# Designing a minibinder for an ESAT-6-like protein

The target is an ESAT-6-like protein from Thermomonosporaceae.

Target sequence: MVLIQAEFAAFREAERDFERALQRLETVLDNLEGDLEQSLAEWDGDARRAYAKARDRWDKSARDLHAELARLHRAIARAHLNFRSSSSTNVRMWSG

Starting binder: SNPTSAEKAFAEVYEKYKAGEVKSADELIEKAQEKIRELAKNGDTDPSIPFLYLLLENIDKNKSSEEKENILDVMYMIIQQ

All structures and shifts in binding described here are computed predictions, unconfirmed by measurement.

## Contacts along binder helices 3 and 4

Would changing the binder's Asn62 to Tyr and Val74 to Leu hurt binding? Asn62 has no steady target contact, while Val74, on helix 4, nestles among target Phe18, Ala21, Leu22 and Leu25.

Yes, it is predicted to hurt, so the starting design remains the reference, the best so far. No reliable bound structure emerges. Leucine may crowd valine's site, but neither change is tested alone.

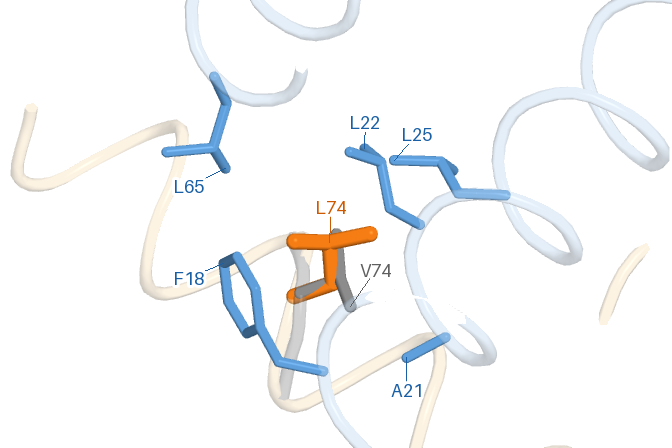
Val74 to Leu, with the old side chain gray, the new one orange, and target Phe18, Ala21, Leu22, Leu25 and Leu65 blue. The close-ups each come from a single predicted structure, whose polar contacts are dashed; the description keeps to bonds found in a majority of the models.

Does changing Phe51 to Met and Gln81 to Val make a stronger binder or a weaker one? Phe51, on helix 3, touches target Leu29, Leu32, Tyr51, Ala54, Arg55 and Trp58. Gln81 hydrogen-bonds to the backbone of target Ser61.

A weaker one, by prediction, with no dependable placement on the target. Losing the aromatic ring, the hydrogen bond or both could be responsible.

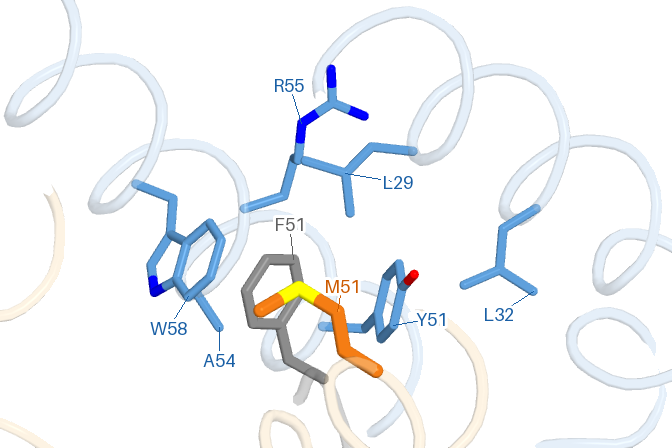
Phe51 to Met, among target Leu29, Leu32, Tyr51, Ala54, Arg55 and Trp58.

What does Asn58 to Tyr do to affinity? This helix 3 asparagine lies against target Leu32 and hydrogen-bonds to target Asp35.

It raises predicted affinity, and this design becomes the reference. Tyr58 gives up the bond to Asp35 but spreads across target Val28, Asn31 and Leu32, probably burying more surface.

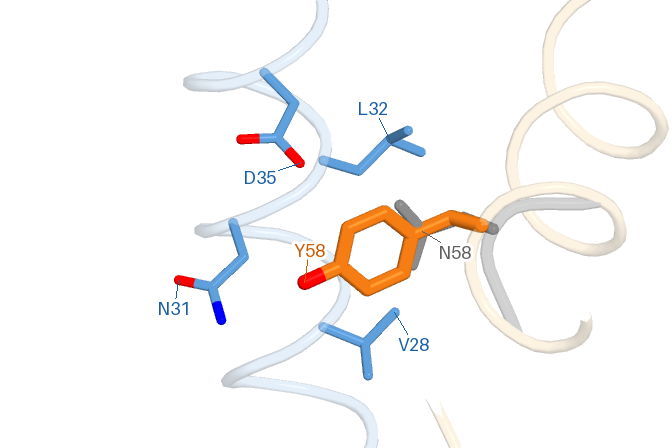
Asn58 to Tyr, beside target Val28, Asn31, Leu32 and Asp35.

Would Ile71 to Gln loosen the binder's hold? Ile71, on helix 4, rests against target Arg24 and Leu25.

Yes, a large loss is predicted, and the change is dropped. The complex is too uncertain to show new contacts, but a polar amide likely suits this nonpolar contact poorly.

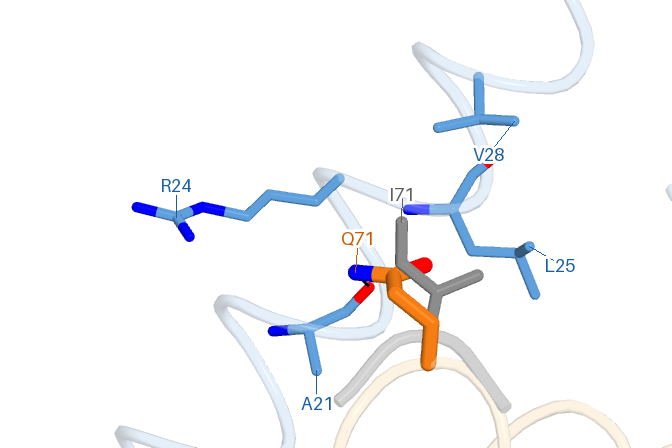
Ile71 to Gln, near target Ala21, Arg24, Leu25 and Val28.

## Around target Trp58 and Phe18

Is the binder stronger or weaker with Ile79 to Val? Ile79, on helix 4, touches target Trp58.

Stronger, in the prediction, making this the new reference. Val79 still touches Trp58. Elsewhere, binder Glu67 gains a salt bridge to target Arg24 and binder Ile78 meets target Ser61, while binder Glu7 stops resting against Trp58. The smaller side chain may let the helix settle differently.

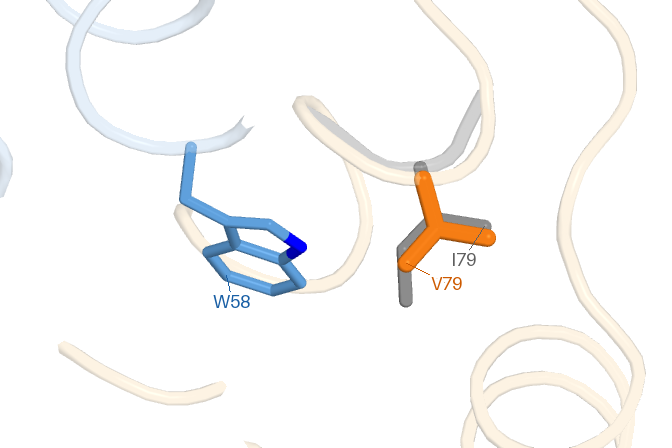
Ile79 to Val, next to target Trp58.

How does Leu52 to Arg affect affinity? Leu52 reaches target Trp58 from binder helix 3.

It sharply lowers predicted affinity, so leucine stays. No trustworthy bound arrangement is found. Arginine may put a charge into a hydrophobic contact, close to the like charge of target Arg57.

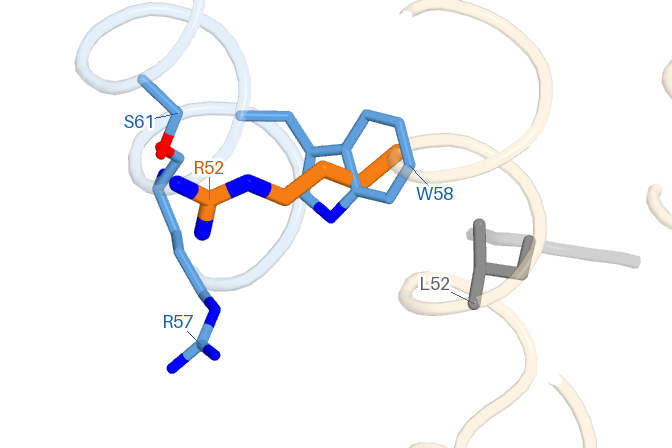
Leu52 to Arg, laid onto the earlier design's pose, with target Arg57, Trp58 and Ser61.

Would Glu57 to Asp together with Met77 to Phe harm binding? The binder's Glu57, on helix 3, makes no consistent target contact; its Met77, on helix 4, touches target Phe18.

No, the pair is expected to help, and both enter the reference. Asp57 stays out of contact, while Phe77 reaches target Leu65 as well as Phe18. Binder Glu7 again rests against target Trp58, though some contacts with target Arg24 and Leu25 disappear. The ring's wider coverage is a plausible contributor, but the two changes are not separated.

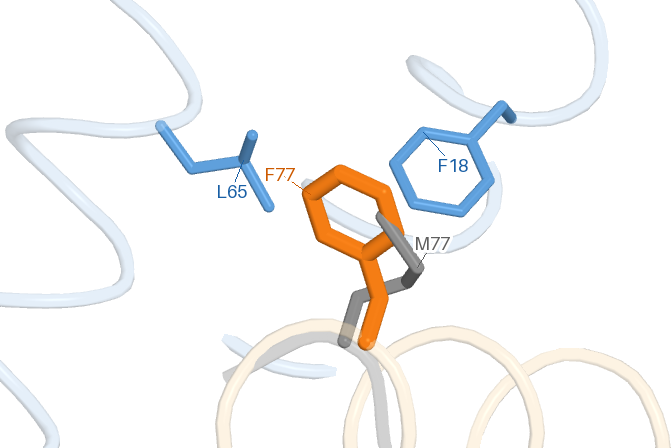
Met77 to Phe, with target Phe18 and Leu65.

## Behind the interface on helices 1 and 2

Which describes the Tyr17 to Phe design, stronger or weaker? Binder Tyr17, on helix 1, has no lasting contact with the target.

Neither: modelled binding is about equal, and the reference stands. Phe17 also makes no steady contact, which may be why the hydroxyl matters little. Binder Pro50 loses touch with target Trp43 at no apparent cost.

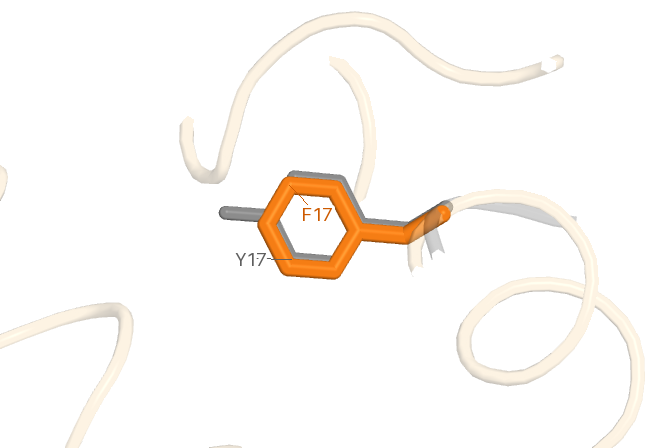
Tyr17 to Phe, with no target residue close enough to draw.

What happens to affinity with Leu28 to Phe? Binder Leu28, on helix 2, also lacks a steady target partner.

Predicted affinity is essentially unchanged, so leucine is kept. The larger ring finds no partner either, and presumably adds nothing to the interface.

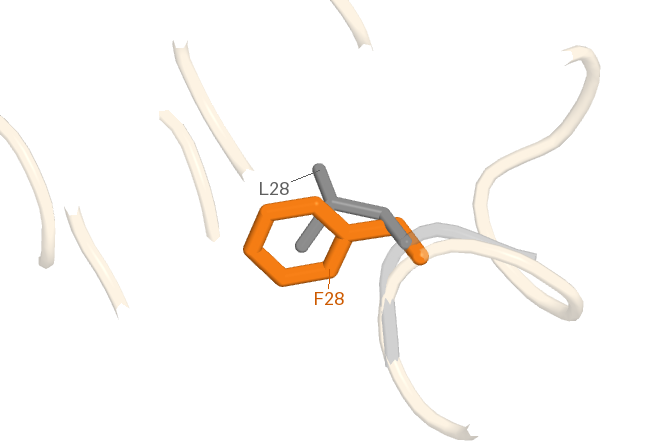
Leu28 to Phe, with no target residue within drawing range.

## The binding face of helix 3

Would Tyr58 to Glu weaken binding? In the current reference, Tyr58 covers target Val28, Asn31 and Leu32 and hydrogen-bonds to Asn31.

Yes, the predicted weakening is large, and tyrosine stays. The binder adopts a different pose, with Glu58 touching target Leu72 and near the like charge of target Glu68. Losing the ring probably destabilizes the original arrangement.

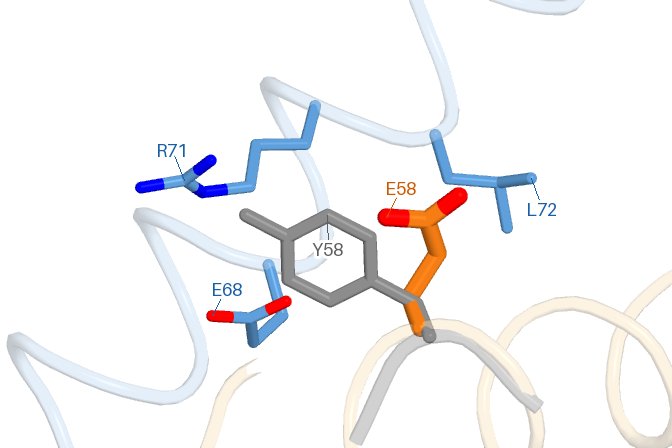
Tyr58 to Glu, with the old binder laid onto the new pose near target Glu68, Arg71 and Leu72.

Do Lys16 to Ala and Leu54 to Ala give a stronger binder or a weaker one? Lys16, on helix 1, has no regular target contact, whereas Leu54 sits against target Leu36, Trp43 and Tyr51.

A weaker one, as computed, so neither is kept. Ala16 remains out of contact, and Ala54 only grazes target Leu32, Leu36 and Tyr51, although binder Val74 regains target Leu25. A gap at position 54 is the likelier cause, but the pairing leaves that unproven.

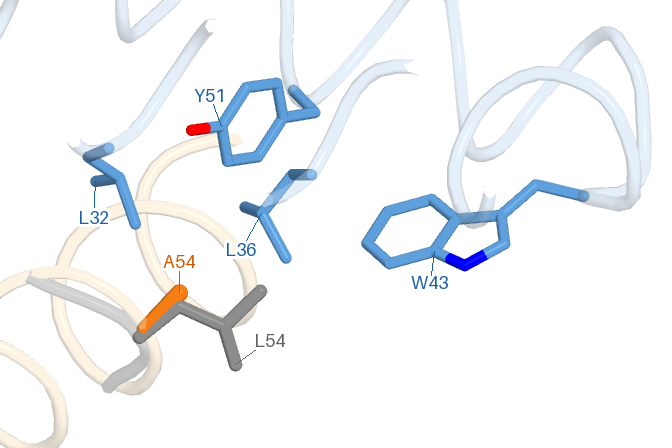
Leu54 to Ala, facing target Leu32, Leu36, Trp43 and Tyr51.

What do Phe51 to Leu and Ile59 to Met do to affinity? Binder Phe51 now contacts target Leu29, Tyr51, Ala54, Arg55 and Trp58; binder Ile59 just brushes target Val28.

They greatly lower predicted affinity and are discarded. Met59 still only brushes Val28, while Leu51 loses Leu29 and Arg55, and neighboring contacts rearrange. Leucine may underfill the ring's site, though Met59 could share the blame.

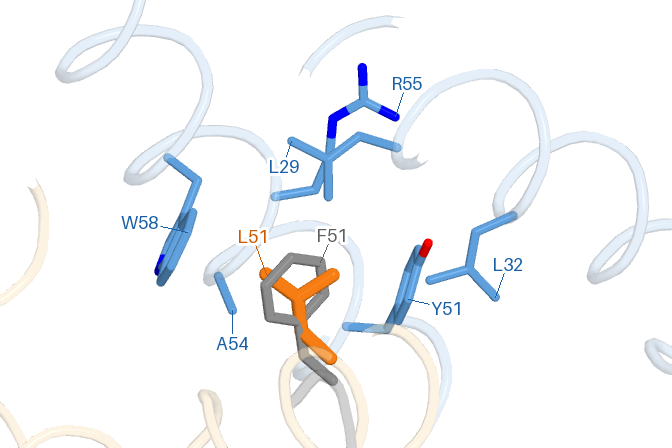
Phe51 to Leu, among target Leu29, Leu32, Tyr51, Ala54, Arg55 and Trp58.

## The rim and the aromatic contacts

Would Asp73 to Glu hurt binding? Asp73, on binder helix 4, makes no steady target contact.

No, little effect is predicted, and the reference holds. Glutamate keeps the charge and likewise finds no partner, which probably explains the result.

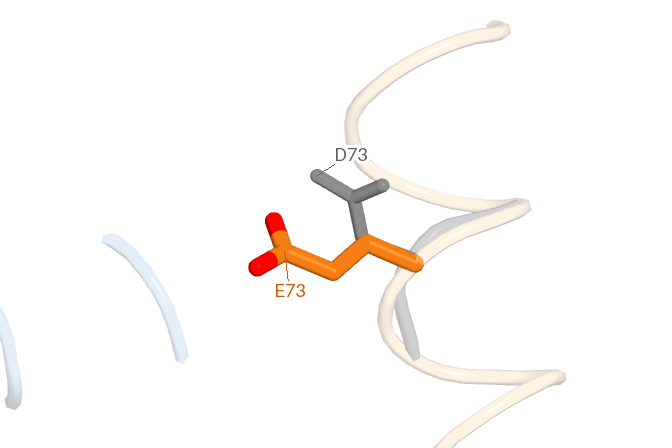
Asp73 to Glu, with no target residue near enough to show.

Is a binder carrying Glu7 to Asp and Leu52 to Ala stronger or weaker? Glu7, on helix 1, forms a salt bridge with target Arg57 and a hydrogen bond with target Trp58. Both Glu7 and Leu52 lie against that tryptophan.

Much weaker, by prediction, so both are dropped. The binder cannot be placed reliably. Shortening both side chains may uncover Trp58 and strain the salt bridge, but their separate effects are unknown.

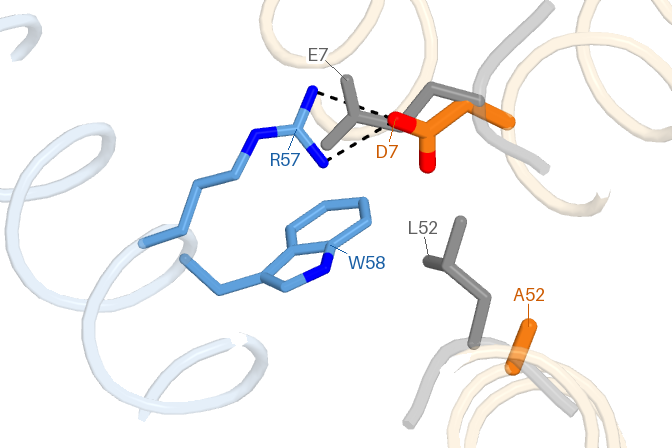
Glu7 to Asp and Leu52 to Ala, beside target Arg57 and Trp58.

How does affinity respond to Phe51 to His alone? The binder's phenyl ring sits among target Leu29, Tyr51, Ala54, Arg55 and Trp58.

Predicted affinity falls steeply, and phenylalanine stays. His51 keeps those partners except Leu29, while binder Leu54 trades target Trp43 for Leu32. Histidine is aromatic but smaller and more polar. Together with the methionine and leucine designs, this suggests the site needs both size and hydrophobicity.

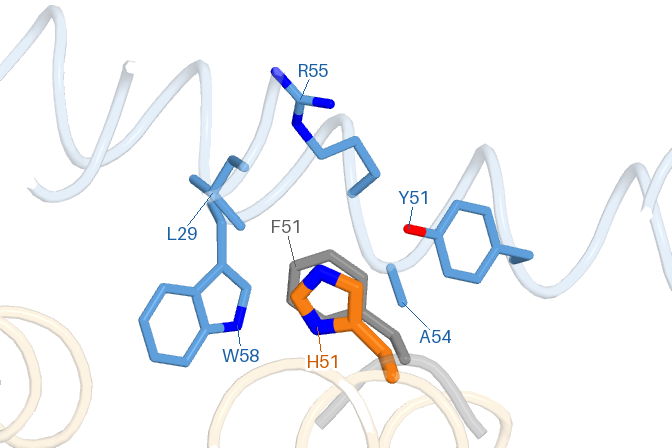
Phe51 to His, with target Leu29, Tyr51, Ala54, Arg55 and Trp58.

Would Phe77 to Gly damage binding? The binder's Phe77 spans target Phe18 and Leu65.

Yes, the predicted damage is severe, and the reference is retained. Gly77 makes no steady contact, and binder Leu54 loses target Tyr51. Glycine likely leaves the hydrophobic patch bare, and its flexibility may also loosen helix 4.

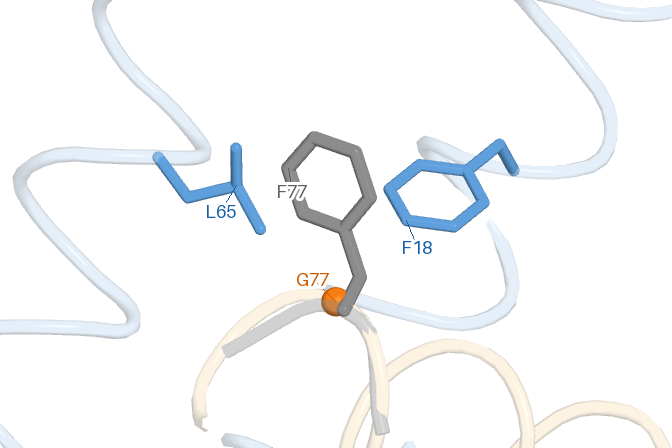
Phe77 to Gly, opposite target Phe18 and Leu65.

## The whole interface

The best design carries Glu57 to Asp, Asn58 to Tyr, Met77 to Phe and Ile79 to Val. It is predicted to bind far better than the start, with a confidently modelled interface.

Final binder: SNPTSAEKAFAEVYEKYKAGEVKSADELIEKAQEKIRELAKNGDTDPSIPFLYLLLDYIDKNKSSEEKENILDVMYFIVQQ

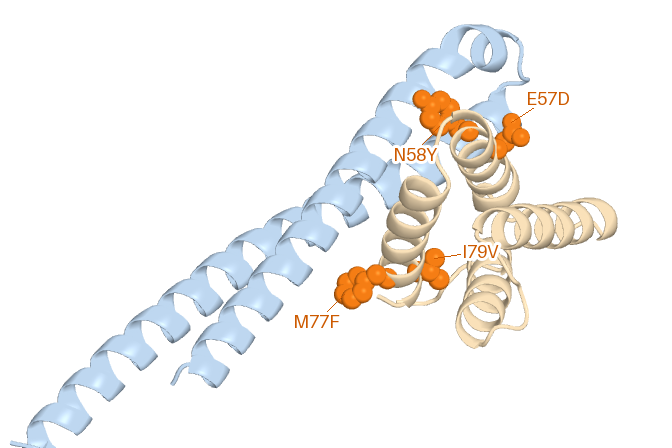
The final complex, with the target pale blue, the binder pale orange and side chains that differ from the start as orange spheres.

The predictions favor a broad hydrophobic face on binder helices 3 and 4. Its aromatic anchors are Phe51 between target Leu29 and Trp58, Tyr58 across target Val28, Asn31 and Leu32, and Phe77 against target Phe18 and Leu65. Ile71 supplies nonpolar support, as Leu54 and Val74 appear to, though those two are changed only in paired designs.

Around target Trp58, the favored binder residues are a nonpolar Leu52 and a compact Val79, probably aided by a Glu7 long enough to reach target Arg57. Conservative changes at binder positions 17, 28 and 73 offer no predicted gain. The predictions argue against shrinking the aromatic anchors, or replacing the side chains at binder positions 51, 52, 58 and 71 with charged or more polar ones.